# Substitutions in a nanobody designed against a Txe/YoeB toxin

The target was a Txe/YoeB family addiction module toxin from Actinomycetota.

Target sequence: MPALTSIFFTHQAIADLEYWGKHNPDRLVKIGQLIDDAMKNPRKGIGLPKPLKYSLEGLWSRRITLEHRLVYSFDKTTLNIIQARHHYEDL

Starting nanobody (VHH), numbered sequentially along the chain: QVQLVESGGGLVRTGGSLRLSCAASGSYVRIFEAKWYRQAPGLQREWIATIELSGETTYASSVEGRFTGSRENEETVYLYLNNLEPEDTAVYYCEVRFLFSKDTYWGQGTQVTVSS

This is the structural model for those sequences.
């Protein structure tokens, strides 16, 4: 699968990134590593990527920490960052 | 390589306006936070505005109401300087933190000179 070329952030994702940048910049750096890796291959790589099911079908997650997940979707060219804080069961 | 370029400075009369620009160049850069500073001769560098990822802005009391910061896109922020006075004469700098970095970068500065 060719690497993705574009990235989109939802309003919630922007808020989450601002939170991490202010409160724990190391986690923001980690999120960047997860995003870079997902751009290369959204289905494989670091952070234990897995497809989500049921009401969240079409979304994927990667682990930021025990408590926090990067939640995203993708198409042929674009990675869509849905949220970057909390667990996806709160969606 | 990432570079920051401030521009838009110049000579302007009292009461005039300028728009300063801070533009990042490089492979797929996104500004997380930009701060504007100024430094007049013989004085310490003074923080004047912060522009956040969301576009929310905050200002030093010395410029609030006269200066407006804005984010135009992922790579560029502006600072609008209105009702300029000779005391606003300084070199204006931007300091930028990119979205997935802990480091900040400074531009070389742009001179603003306000004549009476």
């Amino acid at each position: 699968m060719p690497a993705l070329t574009s990235i989109f952030f939802t309003h919630q994702a922007i808020a989450d990134l601002e939170y991490w940048g202010k409160h724990n910049p190391d986690r923001l750096v980690k999120i960047g590593q997860l995003i870079d890796d997902a751009m290369k291959n959204p289905r494989k790589g670091i952070g234990l990527p897995k497809p989500l099911k049921y009401s969240l079908e079409g979304l994927w997650s990667r682990r930021i920490t025990l408590e926090h997940r990067l939640v995203y979707s993708f198409d042929k060219t674009t990675l869509n960052i849905i949220q970057a804080r909390h667990h996806y069961e709160d969606l | 390589q990432v570079q920051l370029v401030e521009s838009g400075g110049g000579l302007v009369r009292t009461g005039g306006s300028l728009r300063l620009s801070c533009a990042a160049s490089g492979s797929y850069v996104r500004i997380f936070e930009a701060k504007w500073y100024r430094q007049a001769p013989g004085l310490q560098r003074e923080w004047i505005a912060t522009i956040e990822l969301s576009g929310e802005t905050t200002y030093a009391s010395s410029v609030e109401g006269r200066f407006t910061g804005s984010r135009e896109n992922e790579e560029t922020v502006y600072l609008y300087l209105n009702n300029l006075e000779p005391e606003d004469t300084a070199v204006y700098y931007c300091e930028v933190r990119f979205l997935f970095s802990k480091d900040t970068y400074w531009g070389q500065g742009t001179q603003v000179t306000v004549s009476s």

All structures and binding outcomes here are computed predictions, with no experimental measurements behind them.

## 1. L53P

The first variant made L53->P in CDR2. The leucine had rested against target I14, L17 and E18, with a backbone hydrogen bond to E18. The substitution was predicted to be strongly deleterious, so the starting design stayed as the parent sequence. No reliable binding pose emerged. Proline has less reach than leucine, lacks an amide hydrogen and restricts the backbone, any of which could have disturbed this contact.

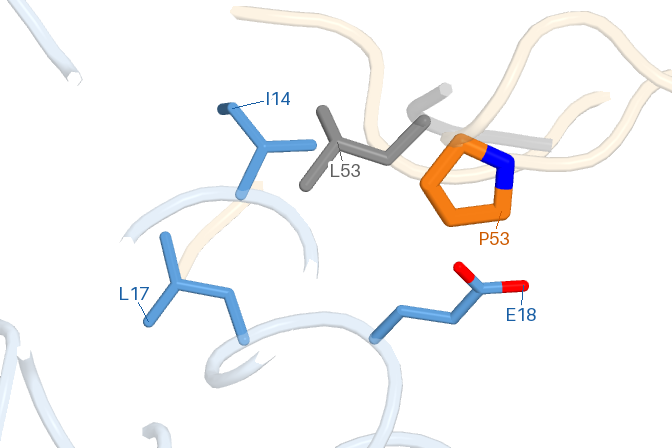
L53->P beside target I14, L17 and E18, with the old side chain in gray, the new one in orange and target residues in blue. Each close-up shows one of several predicted models, with close polar atoms joined by dashes; the text follows the consensus of the predictions, so the two can differ.

## 2. R30I/L53A/S54Y

R30->I/L53->A/S54->Y changed CDR1 and CDR2 together. Binder R30 had lain against target F9, L53 against target I14, L17 and E18, and S54 had hydrogen-bonded to E18 through both backbone and side chain. The modelled interaction got much weaker, and the variant was dropped. It could not be placed with confidence. Lost packing at 53 or crowding at 54 were plausible causes, but the substitutions could not be judged separately.

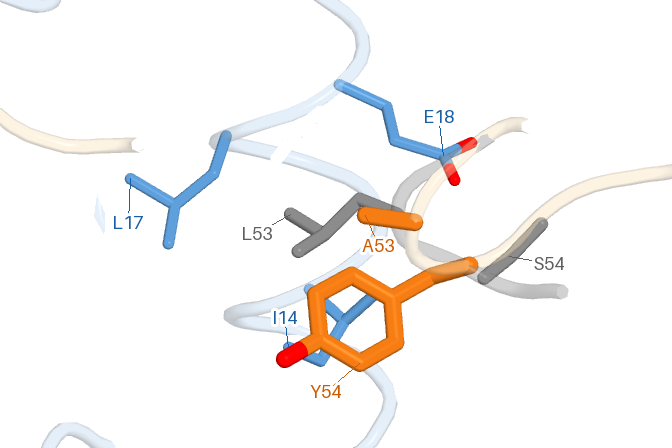
S54->Y and L53->A laid onto the parent's pose, near target I14, L17 and E18.

## 3. K102M

In CDR3, K102->M replaced a lysine that had touched target P25 and formed a salt bridge with target D26. This variant was predicted to bind more tightly and became the parent sequence.

The methionine gave up those contacts and settled against target L28. Elsewhere, binder F100 gained contact with target L17, while binder R97 lost its hydrogen bond to the backbone of target G21. Exposed salt bridges often contribute little because water competes for the charges, so better nonpolar packing probably outweighed the polar losses.

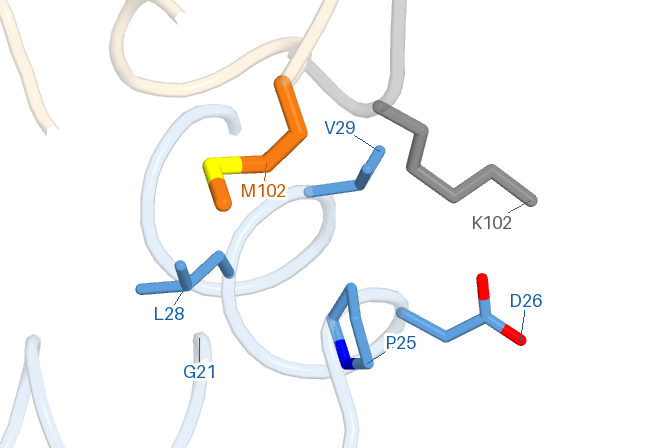
K102->M with target G21, P25, D26, L28 and V29.

## 4. R30L

R30->L altered only the CDR1 arginine that lay against target F9. The predicted effect was strongly negative, and arginine was kept. There was no dependable pose to inspect. Leucine would ordinarily be a reasonable partner for an aromatic ring, so the contacts did not explain this result.

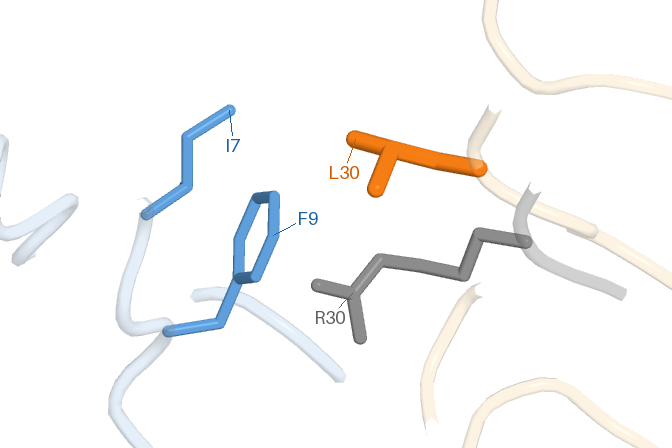
R30->L next to target I7 and F9.

## 5. R30M/F32K/S54I

Next came R30->M/F32->K/S54->I. In the parent, R30 met target F9, F32 in CDR1 covered target E18, G21 and L28, and S54 hydrogen-bonded to E18. The combination was predicted to destabilize the complex severely and was discarded. No convincing arrangement of the two chains was found. Placing a charge near target L28 and removing the serine hydroxyl could both have hurt, as could the change at 30.

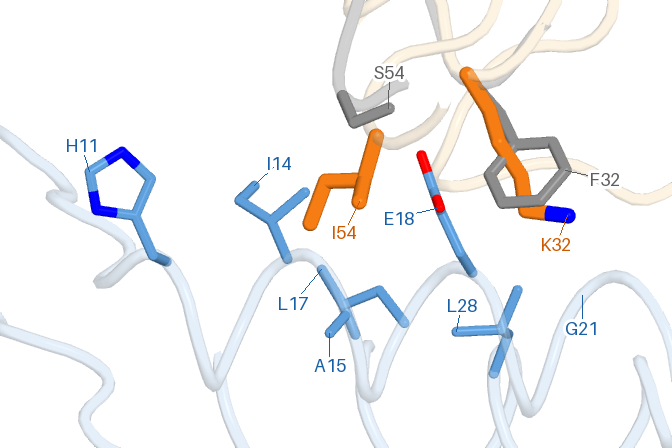
S54->I and F32->K overlaid on the parent's pose, with target residues including I14, E18, G21 and L28.

## 6. L53A

L53->A, this time alone, trimmed the side chain that contacted target I14, L17 and E18 to a methyl group. The variant was predicted to bind far more weakly, leaving the parent sequence in place. Its binding mode was unresolved. Unlike proline, alanine retains ordinary backbone hydrogen bonding, which suggested that leucine's nonpolar bulk against the target helix was itself important.

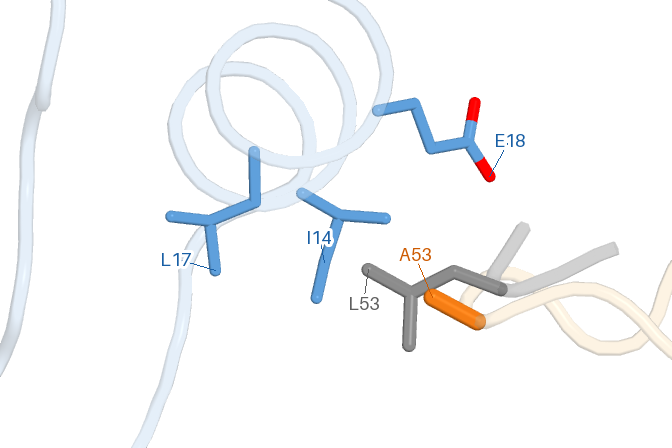
L53->A facing target I14, L17 and E18.

## 7. Y28W/S54T/F100Y

Y28->W/S54->T/F100->Y involved all three CDRs. Binder Y28 had no consistent target contact, S54 bonded to target E18, and F100 sat among target F9, L17, L28, I31, G32 and I35. The set was predicted to be highly deleterious and was not retained. No trustworthy pose resulted. Tyrosine may have pushed a hydroxyl into nonpolar surroundings at 100, although the extra bulk at 28 or 54 could also have been responsible.

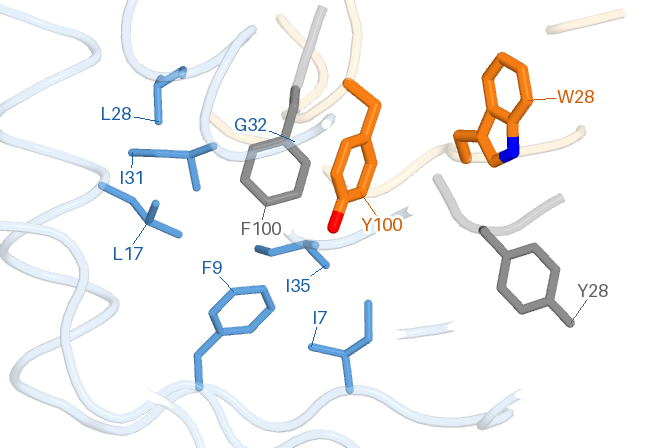
F100->Y and Y28->W placed on the parent's pose, with target I7, F9, L17, L28, I31, G32 and I35.

## 8. S54K/F100V/M102F

S54->K/F100->V/M102->F replaced the serine bonded to target E18, the phenylalanine in the target's hydrophobic patch and the methionine on target L28. The modelled interaction became far weaker, so none was carried forward. The new contacts could not be established. Valine probably could not span the patch as phenylalanine had, but its share of the loss was unknown. Offering acidic E18 a lysine did not rescue the combination.

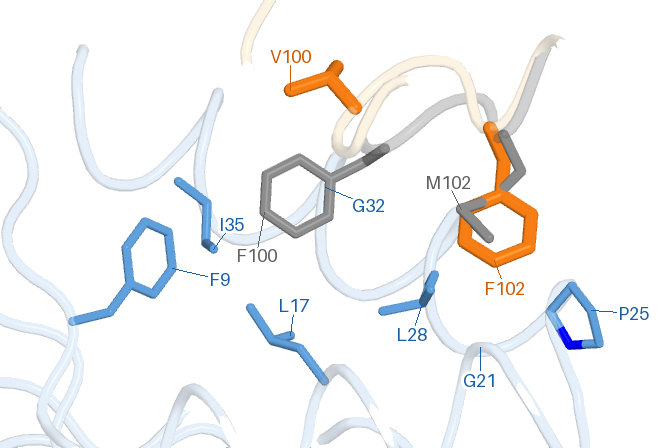
F100->V and M102->F mapped onto the parent's pose, with target residues including F9, L17, P25, L28 and I35.

## 9. E52S

E52->S removed a CDR2 glutamate that formed a salt bridge with target K22 but also sat close to the like charge of target E18. The substitution was predicted to be neutral, and the parent sequence kept its glutamate. The serine hydrogen-bonded to E18. That bond and the relief of repulsion may have roughly repaid the loss of the salt bridge.

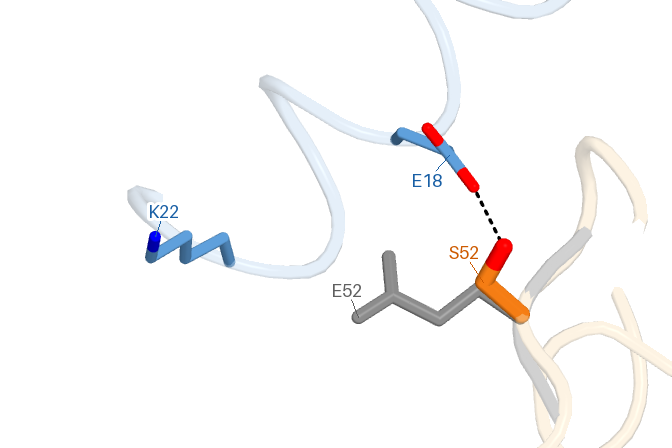
E52->S with target E18 and K22.

## 10. R30G

R30->G took away the side chain lying on target F9 altogether. Predicted binding was essentially unchanged, and the variant was not adopted. Glycine made no lasting target contact, and binder L53 lost its backbone hydrogen bond to target E18. Apparently neither interaction was indispensable. The earlier result with leucine at 30 therefore more likely reflected something leucine introduced than the absence of arginine.

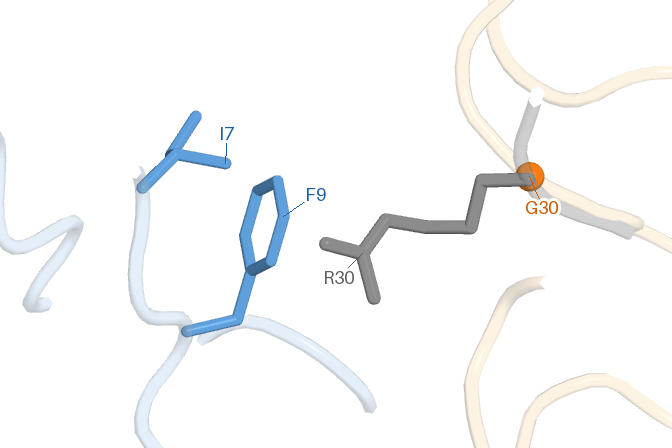
R30->G beside target I7 and F9.

## 11. Y28G/E52S/F98I

Y28->G/E52->S/F98->I revisited the glutamate near target E18 and K22, along with aromatic residues in CDR1 and CDR3 that had no persistent target contact. Together they were predicted to stabilize the complex, and all three joined M102 in the parent sequence.

S52 again hydrogen-bonded to target E18, while binder G28 and I98 made no regular contact. Since E52->S had been neutral alone, the gain seemed to need at least one of the other substitutions, perhaps through an effect on loop shape. The contacts themselves did not account for it.

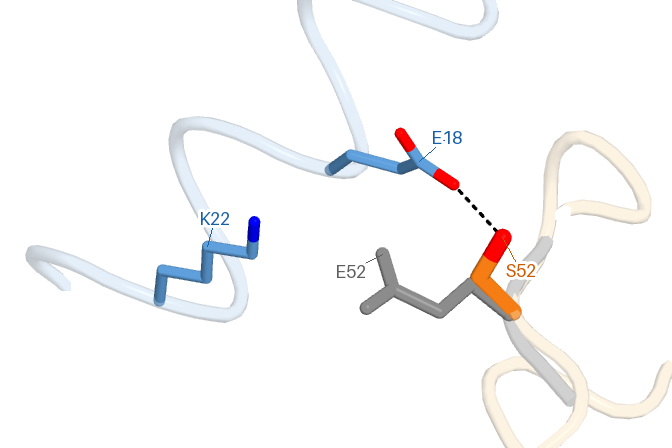
The E52->S substitution of this variant, near target E18 and K22.

## 12. R30N/R97T/D103E

With R30->N/R97->T/D103->E, the residues replaced were the arginine on target F9, a CDR3 arginine that only grazed target G21 and P25, and a CDR3 aspartate without a regular target partner. The predicted effect was about neutral, and the parent sequence stood. None of the new residues held a contact, though binder M102 now also reached target P25. This fitted a peripheral role for both arginines.

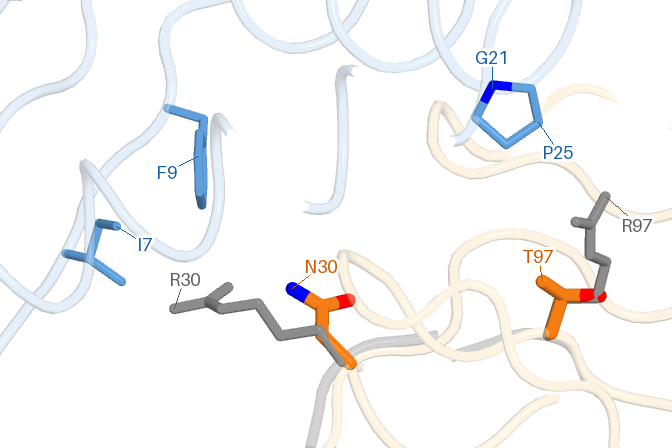
R30->N and R97->T with target I7, F9, G21 and P25.

## 13. F32T

F32->T exchanged the CDR1 ring covering target E18, G21 and L28 for a small polar side chain. Much weaker binding was predicted, and phenylalanine stayed. The variant had no well-defined pose. A glycine such as G21 leaves a shallow opening on a helix that a flat ring can cover, and threonine was probably too short to do so.

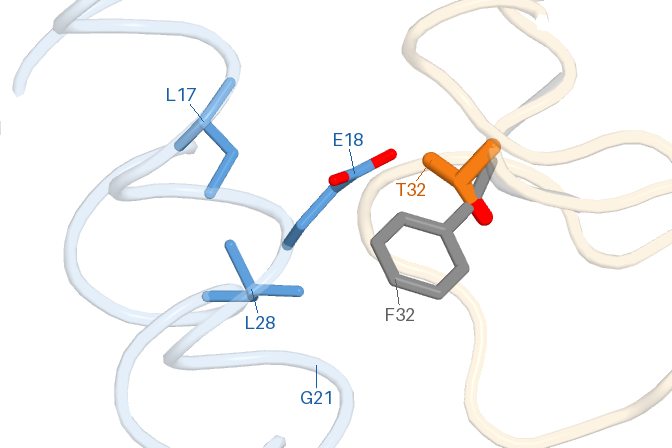
F32->T laid onto the parent's pose, against target L17, E18, G21 and L28.

## 14. F32D/L53A/S54T

F32->D/L53->A/S54->T changed residues that all contacted target E18, with F32 extending to target G21 and L28, and L53 to target I14 and L17. This was predicted to destabilize the complex greatly, and the variant was set aside. It yielded no credible pose. The loss agreed with the single substitutions that had shrunk 32 and 53, and aspartate may have added repulsion from E18.

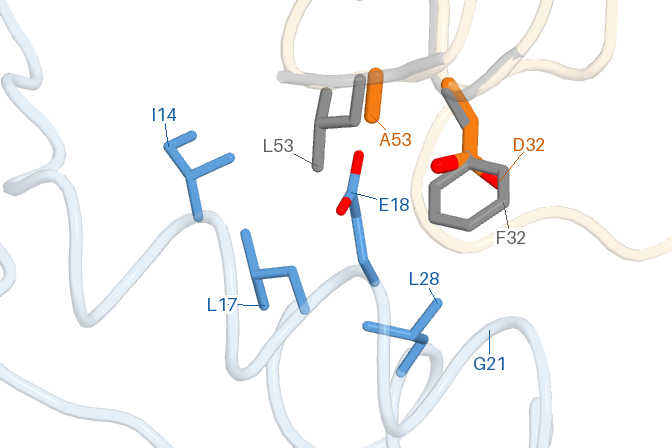
L53->A and F32->D overlaid on the parent's pose, with target I14, L17, E18, G21 and L28.

## 15. L53K

L53->K put a positive charge in place of the leucine on target I14, L17 and E18. The modelled interaction weakened sharply, so leucine was retained. The nanobody could not be positioned reliably. Although lysine could in principle pair with E18, its flexible, charged side chain was likely a poor match for I14 and L17. Length alone did not seem to be enough here.

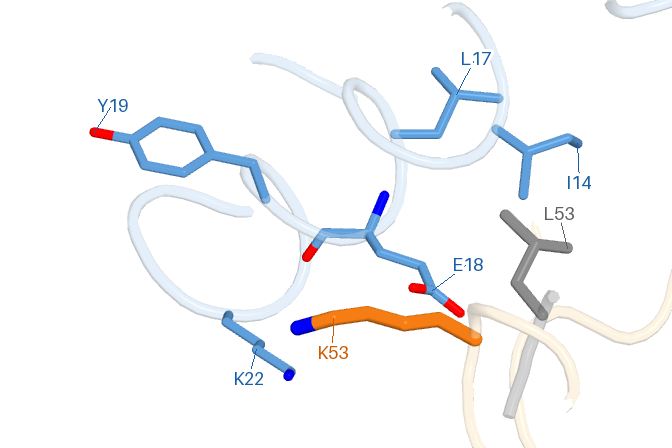
L53->K placed on the parent's pose, among target I14, L17, E18, Y19 and K22.

## 16. S54I/F100L/S101G

In S54->I/F100->L/S101->G, the old residues had respectively bonded to target E18, covered the target's hydrophobic patch and brushed target V29. The predicted effect was large and negative, and the parent sequence was unchanged. No pose was certain enough to interpret. Leucine preserved nonpolar character at 100 but not the ring's shape, while the lost hydroxyl at 54 and a looser backbone at 101 offered other explanations.

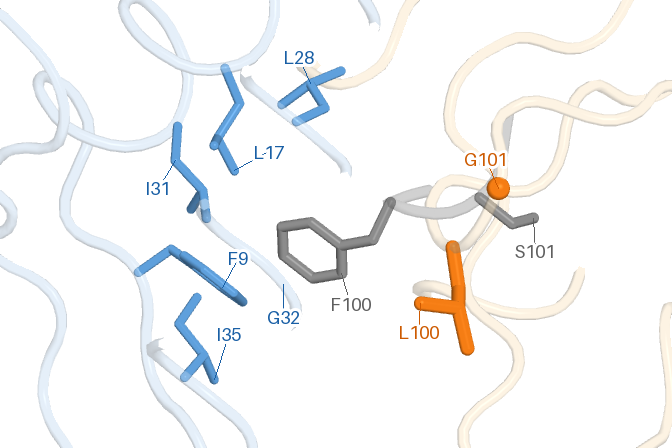
F100->L and S101->G mapped onto the parent's pose, with target F9, L17, L28, I31, G32 and I35.

## 17. S101N

S101->N modified just the CDR3 serine in marginal contact with target V29. It was predicted to be strongly deleterious and was not kept. The model gave no clear binding mode, and so faint a contact did not explain the loss. One possibility was that serine helped shape the loop presenting its neighbors, F100 and M102.

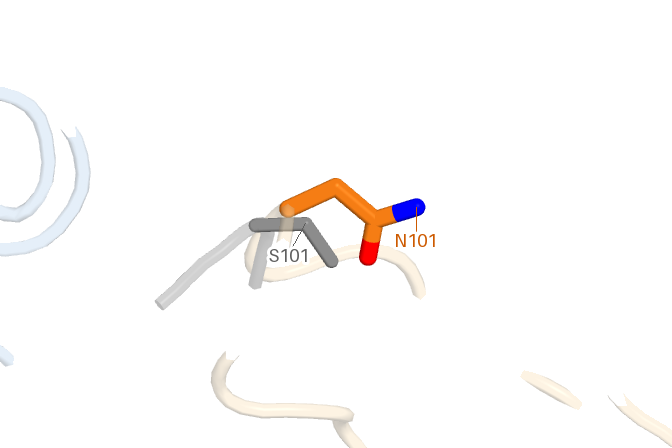
S101->N laid onto the parent's pose, with no target residue close enough to be drawn.

## 18. F32S/L53E/R97K

F32->S/L53->E/R97->K replaced the ring on target E18, G21 and L28, the leucine on target I14, L17 and E18, and the arginine skimming target G21 and P25. The variant was predicted to bind much more weakly and was rejected. Its placement remained uncertain. Losing both nonpolar side chains while adding an acid near E18 was a likely cause, though the individual effects were not separated.

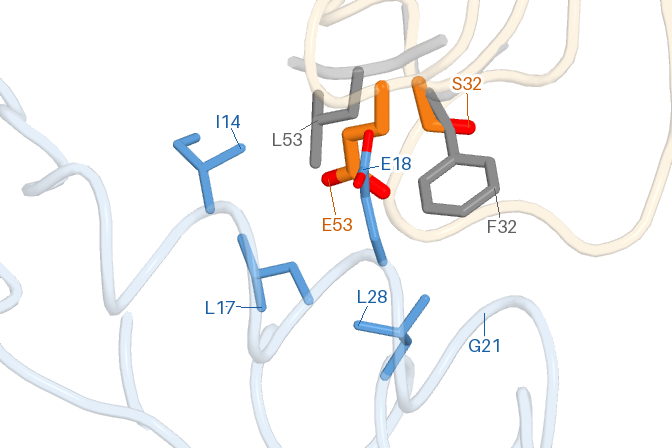
L53->E and F32->S overlaid on the parent's pose, with target I14, L17, E18, G21 and L28.

## The resulting design and what the predictions favored

The best design was variant 11, carrying Y28->G/E52->S/F98->I/K102->M relative to the start. It was predicted to bind far more tightly than the starting nanobody, with moderate confidence in the modelled interface.

Final sequence: QVQLVESGGGLVRTGGSLRLSCAASGSGVRIFEAKWYRQAPGLQREWIATISLSGETTYASSVEGRFTGSRENEETVYLYLNNLEPEDTAVYYCEVRILFSMDTYWGQGTQVTVSS

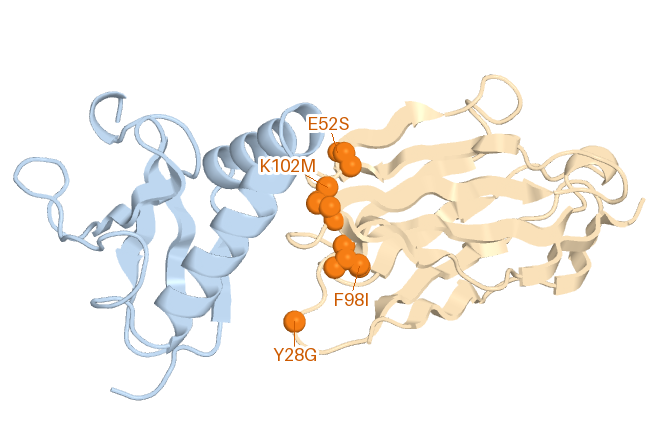
The whole final complex, with the target in pale blue, the binder in pale orange and side chains that differ from the start as orange spheres.

The predictions favored nonpolar coverage of the target's helical surface. Binder F100 occupied the patch formed by target F9, L17, L28, I31, G32 and I35, while binder L99 and M102 leaned on target L28. Methionine at 102 was preferred to a salt-bridging lysine. Single substitutions gave the clearest support for an aromatic ring at 32, over target G21, and a bulky aliphatic residue at 53, against target I14 and L17.

Around target E18, the best model used small hydrogen-bonding residues, S52 and S54, although S52 alone brought no predicted gain. Every variant that changed S54 or F100 fared much worse, but each carried other substitutions, so the case for keeping them was less direct.

The predictions argued against small or charged residues at binder positions 32 and 53, proline at 53, leucine at 30 and asparagine at 101. The arginines at 30 and 97 appeared replaceable by certain smaller residues, but a light contact was no guarantee that a position could change freely.